A phenylalanine on the last helix of protoporphyrinogen IX dehydrogenase [quinone], from Bacteroidota, stands out among polar and charged neighbours. It belongs to the site studied here, which also takes in a short strand and nearby loops. The binder is a nanobody. All structures and binding outcomes are predictions from modelled interfaces, not measurements.

Target: MNKTIIIYATVDGQTQKISQAIAQTLKSERCIVDLVRIDQLQESQVAHYDKIIVASSIRYGKHNKQIIDFINRNTPLLNTKKTAFVSVNLVARKVEKSSATTNPYVVKFIRKIAWKPTVIQVFAGRIDYKLYSLGDRLIIKLIMFITKGPMRSKEPIEYTNWDEVRQFSRDFAQL

Starting nanobody: QVQLVESGGGLVQPGRSLRLSCAASGYTSLRGTMAWYRQAPGKQRELVASIRSNGDAAYADSVKGRFTISRDNGKNTVYLQMNSLKPEDTAVYYCNVGSIYYWGQGTQVTVSS

Predicted complex (target, then binder):
Amino acid sequence: MNKTIIIYATVDGQTQKISQAIAQTLKSERCIVDLVRIDQLQESQVAHYDKIIVASSIRYGKHNKQIIDFINRNTPLLNTKKTAFVSVNLVARKVEKSSATTNPYVVKFIRKIAWKPTVIQVFAGRIDYKLYSLGDRLIIKLIMFITKGPMRSKEPIEYTNWDEVRQFSRDFAQL
Amino acid sequence: QVQLVESGGGLVQPGRSLRLSCAASGYTSLRGTMAWYRQAPGKQRELVASIRSNGDAAYADSVKGRFTISRDNGKNTVYLQMNSLKPEDTAVYYCNVGSIYYWGQGTQVTVSS
């Protein structure tokens, strides 16, 4: 009975979609899976799971604060389990910044925490300029300007590699 | 646990070729982005080449056209073919798998007359 919980925080829904795809793949690998948003998590129940995935997007250069606080409060427990940290960010669309050792947000974050995940996975997100507040839109445009990406688009731009999402999930199921 | 083992380094003359290999154990297969980095004496580690699971590759400007990264998913191995080697390529070379967040011992490449 491999019981897994996926705890996620999302800004524009893409981390939710990625977490849902992870859950679907884990279920096909015979895992029992609960998928929970961080703001709906009953934290005392986490200890009952065999494996834990924590997923967060980036906003304003930082992972979600509730996710960070959860990690810091539960580091001793997390370090006793098979775990993964999943970061979703637009900079990861660039091949040279798409890994746990090369993504600037992930490298900075891992250095600051005491949790040692079994696996760290980075996925590129999605741009949909129509969904963003004015402030968020300006920040995303600045990031895209600096990283030489598209600063305007009428249509959503999907950077997530769904084959990699499914493969990560199959690999994690075998831990 | 996952272990990365780099191999294929050595001492060669300028203009010659070497092929580096990286094998991962403890995974069922190599997945995600794979990359080669190098660190010359007194310098910071720098990205040399990377390859995604779909085969998309990128190269540092200093090696473009001379180095080729490739992967063999059936053998859980990633390769770096290094042609037209220059003394400036002298470094310890490290491989990296996207979900692994630590470095191995690397393999020494020395290009000298």

That phenylalanine is target F168. Numbering is sequential along each chain rather than by an antibody scheme. Every swap is in the binder, and the baseline is the best design so far.

## Candidate 1

The S50->G + G98->D variant is predicted to bind far more weakly than the baseline, with no reliable docking. In the baseline, CDR2's S50 only grazes target V95, while CDR3's G98 hydrogen-bonds to target A100, backbone to backbone. Aspartate may crowd that close approach, though the swaps cannot be separated.

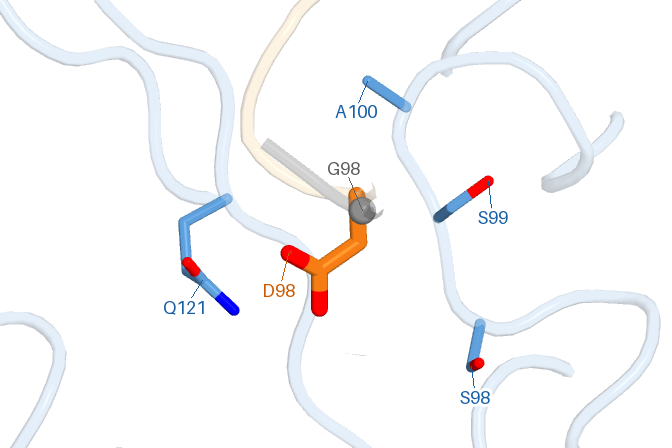
G98->D near target S99 and A100, with the old side chain gray, the new one orange and target residues blue. These views use one predicted model apiece and draw its polar contacts as dashes; some don't hold up in repeat predictions, and the text doesn't count them.

## Candidate 2

Predicted binding after R31->V + N96->Q is far worse than the baseline's, and placement is uncertain. CDR1's R31 hydrogen-bonds to target Q167, which valine's side chain cannot do. CDR3's N96 bonds to target S99 and T101, and the longer glutamine may overshoot them.

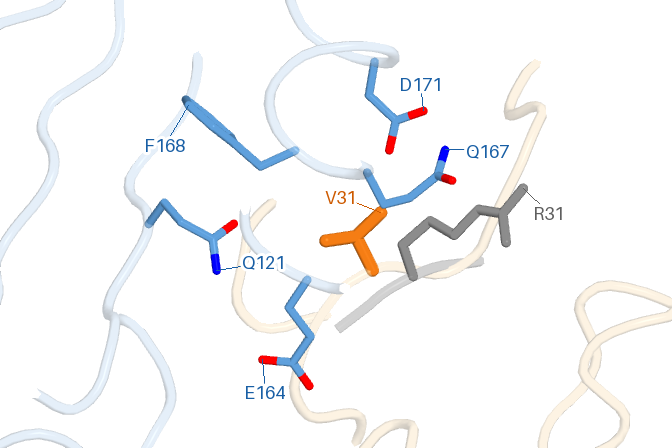
R31->V near target E164, Q167 and D171.

## Candidate 3

Compared with the baseline, the binder carrying Y101->W shows a predicted gain in affinity. This CDR3 position keeps its hydrogen bond to the target P117 backbone and its packing on I120, and the larger ring also reaches target I110 and K116, plausibly burying more nonpolar surface. Elsewhere, binder R52 gains a salt bridge to target E164, while G98 loses its backbone bond. W101 is carried forward.

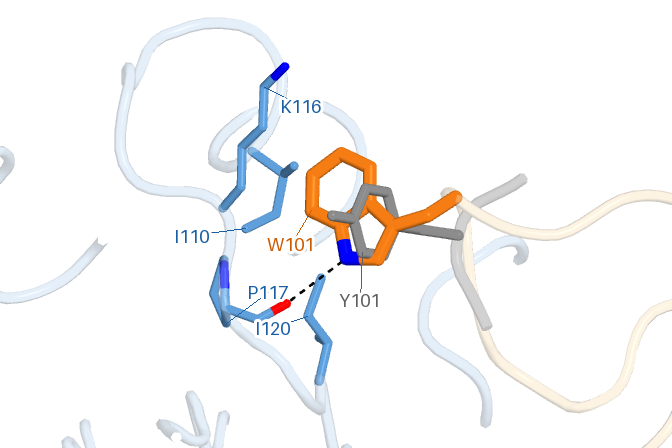
Y101->W among target I110, K116, P117 and I120.

## Candidate 4

With T28->I + W101->Y, the model predicts a looser binder than the baseline and settles on no clear pose. CDR1's T28 only brushes target D171. Giving up tryptophan reverses the previous gain and could explain the decline, leaving isoleucine's effect unknown.

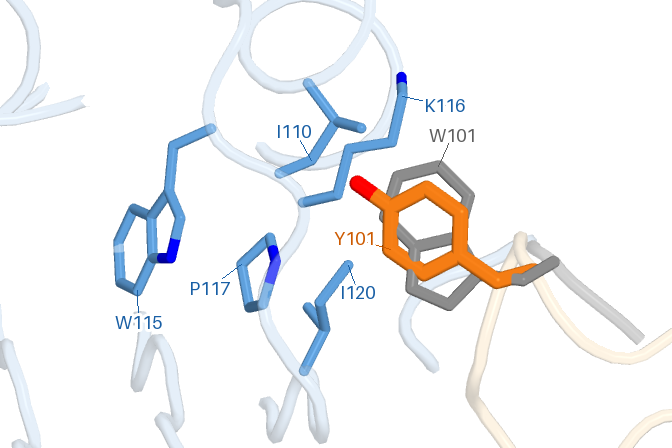
W101->Y near target I110, K116 and I120.

## Candidate 5

Relative to the baseline, R52->G + S53->F greatly weakens the predicted association, leaving no trustworthy pose. In CDR2, R52 bonds to the backbone of target A92 and R93, lies against V95 and pairs with E164. Binder S53 also bonds to target E164. Neither replacement side chain can supply these polar contacts.

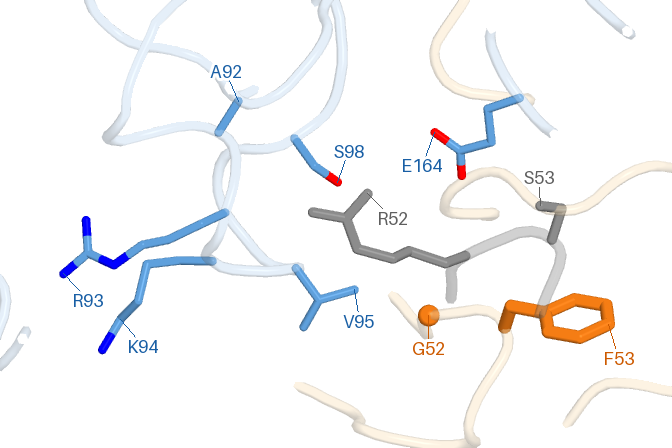
R52->G + S53->F near target R93, V95 and E164.

## Candidate 6

The D56->W variant is a far weaker predicted binder than the baseline and cannot be placed reliably. CDR2's D56 barely reaches target V95, so lost contacts explain little. The bulky ring may not fit, or the negative charge may matter.

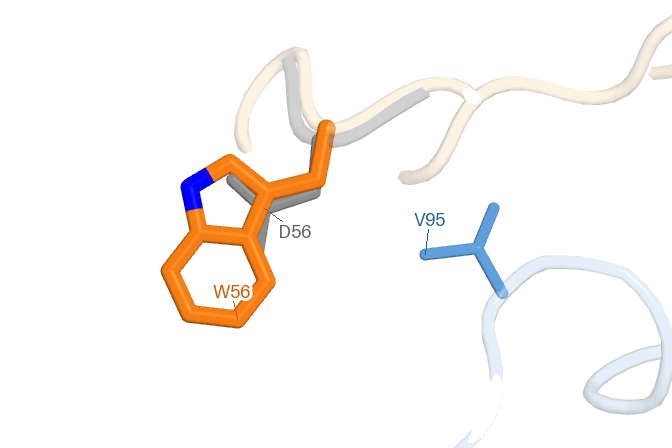
D56->W beside target V95.

## Candidate 7

Modelled binding after Y27->F is worse than the baseline's. CDR1's tyrosine only skims target V119, and phenylalanine makes no lasting contact. The contacts do not reveal why the missing hydroxyl matters.

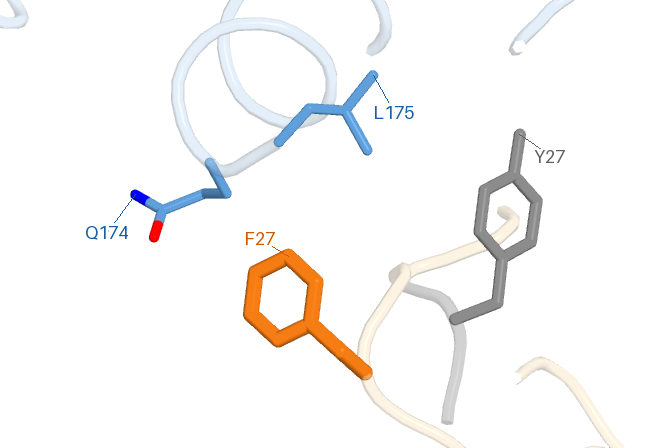
Y27->F near target Q174 and L175.

## Candidate 8

The binder carrying R31->N + R52->I shows a large predicted loss of affinity against the baseline, and its docking is unresolved. The baseline's R31 forms a salt bridge with target D171, and its R52 with target E164. Removing both positive charges probably leaves this acidic helix without partners.

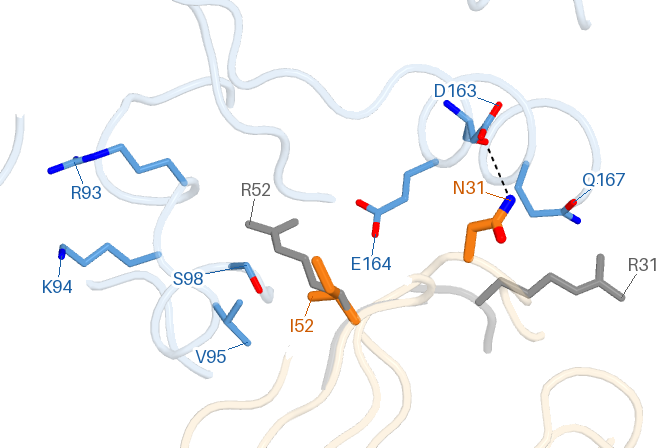
R31->N + R52->I near target R93, E164 and Q167.

## Candidate 9

G32->Q + D56->E gives a binder predicted to be tighter than the baseline. In CDR1, glutamine packs against target Q121, where glycine made no stable contact. Glutamate keeps aspartate's charge, and its extra carbon lets it rest on target V95. Either could drive the gain, which comes despite binder I100 leaving target I120 and W101 losing its hydrogen bond. Both swaps join the baseline.

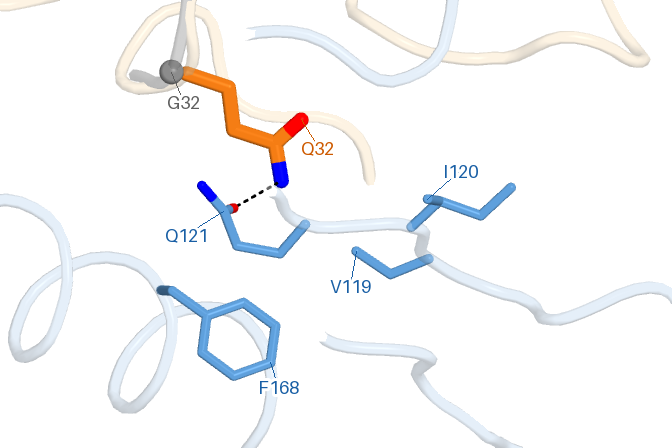
G32->Q near target I120, Q121 and F168.

## Candidate 10

T33->N sharply weakens the predicted association relative to the baseline, with no dependable pose. CDR1's T33 hydrogen-bonds to target S98 and packs on S99. Asparagine is also polar, so threonine's compact, branched shape or hydroxyl position probably matters.

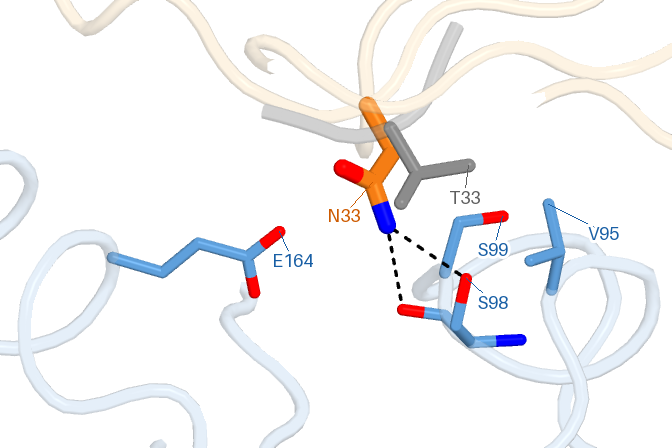
T33->N near target S98 and S99.

## Candidate 11

The S29->F + I100->P variant is predicted to bind far more strongly than the baseline. CDR1's S29 merely grazes target D171, whereas phenylalanine nestles against target V119, F168, D171, F172 and L175, a largely hydrophobic patch well suited to an aromatic ring. In CDR3, position 100 trades target I110 for I120, and proline may stiffen the loop. Binder T28 now packs on target D171, while Y27 leaves L175. The ring's burial is the likelier cause, but neither swap is isolated. Both are kept.

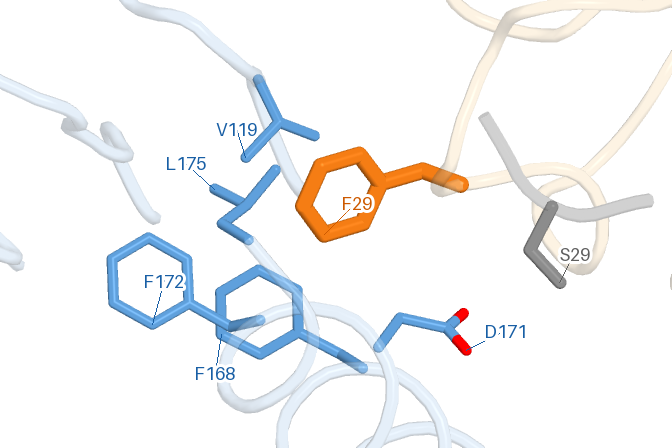
S29->F among target V119, F168, D171, F172 and L175.

## Candidate 12

Predicted binding after P100->M is about on par with the baseline's. Methionine retains target I120 and adds A100, T101, V107 and I110. However, binder W101 loses packing on target P117 and I120 while regaining its hydrogen bond, so gains and losses may cancel. Proline stays.

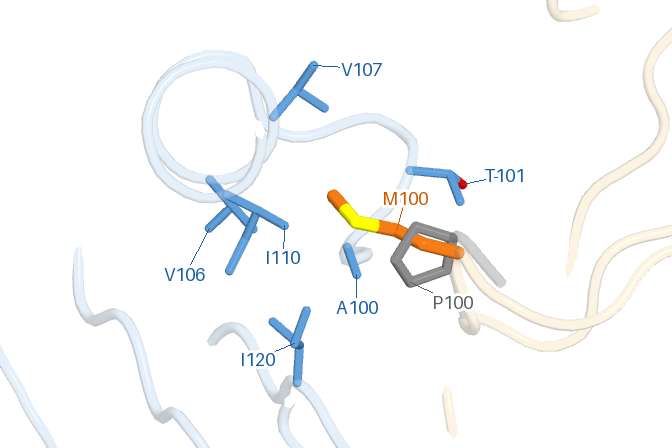
P100->M among target A100, T101, V107, I110 and I120.

## Candidate 13

Against the baseline, the binder carrying F29->M + P100->A shows a steep drop in predicted affinity. Flexible methionine holds none of the ring's contacts around target F168, and alanine loses target I120. Hydrophobicity alone seems insufficient, though either swap could be responsible.

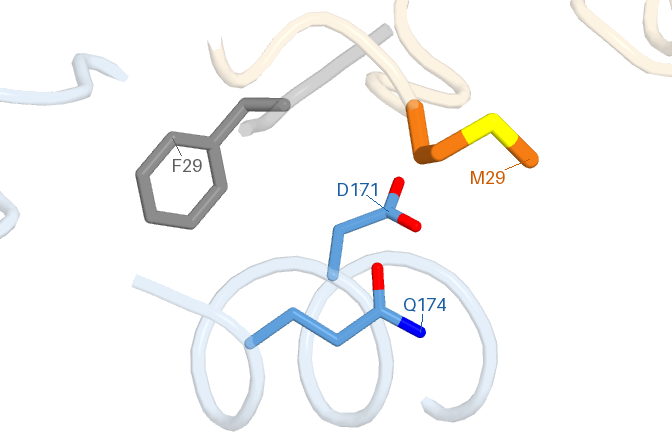
F29->M near target D171 and Q174.

## Candidate 14

T28->I + W101->Y, now tried on the newer baseline, yields a far looser predicted binder. Isoleucine keeps target D171 and adds Q174, while tyrosine keeps tryptophan's partners and adds target I110. The contacts therefore do not explain the loss, although it agrees with the earlier preference for tryptophan.

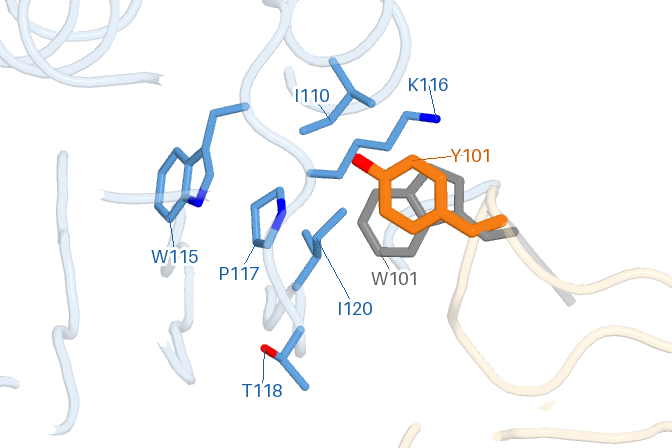
W101->Y among target I110, K116, P117 and I120.

## Candidate 15

Relative to the baseline, T28->G weakens the predicted association. Threonine packs against target D171, which glycine scarcely reaches. Glycine may also loosen the loop that presents binder F29.

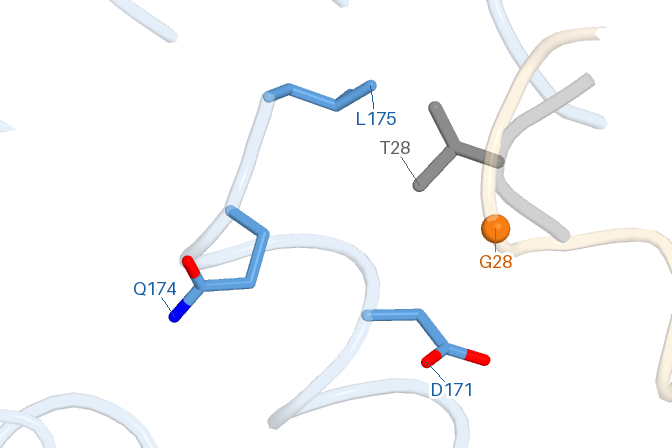
T28->G near target D171, Q174 and L175.

## Candidate 16

The Y27->F + F29->V variant is a far weaker predicted binder than the baseline. Position 27 goes from brushing target T118 and V119 to packing on D171 and L175, but valine makes no steady contact with the patch around target F168. It is probably too short, and Y27->F was already unfavorable alone.

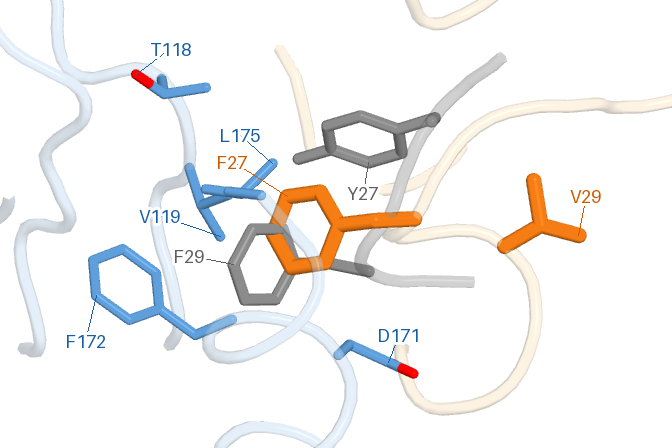
Y27->F + F29->V near target V119, D171, F172 and L175.

## What the target favors

The best design is candidate 11, predicted to bind far better than the start through a confidently modelled interface. It carries S29->F, G32->Q, D56->E, I100->P and Y101->W.

Final nanobody: QVQLVESGGGLVQPGRSLRLSCAASGYTFLRQTMAWYRQAPGKQRELVASIRSNGEAAYADSVKGRFTISRDNGKNTVYLQMNSLKPEDTAVYYCNVGSPWYWGQGTQVTVSS

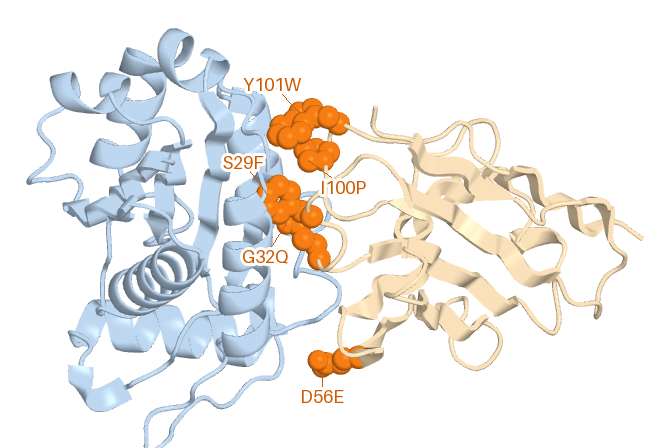
The final complex, target pale blue and binder pale orange, with changed side chains as orange spheres.

The predictions favor two aromatic anchors on the binder: phenylalanine at 29 for the patch around target F168 and F172, and tryptophan at 101 against target K116, P117 and I120. Binder position 100 accepts proline or methionine, both touching target I120.

Around these, they favor precise polar partners. Binder R52 pairs with target E164, R31 lies along target Q167, and T33 and N96 bond to target S98 and T101 respectively. Binder Q32 bonds to target Q121 and the I120 backbone in the final model, while E56 rests on target V95. Support for Q32, E56, R31, R52 and N96 comes only from paired swaps.

The predictions argue against removing the arginines, replacing either aromatic anchor with something smaller, putting tryptophan at binder position 56, and even the modest changes Y27->F, T28->G and T33->N. Extra contacts alone do not ensure better predicted binding.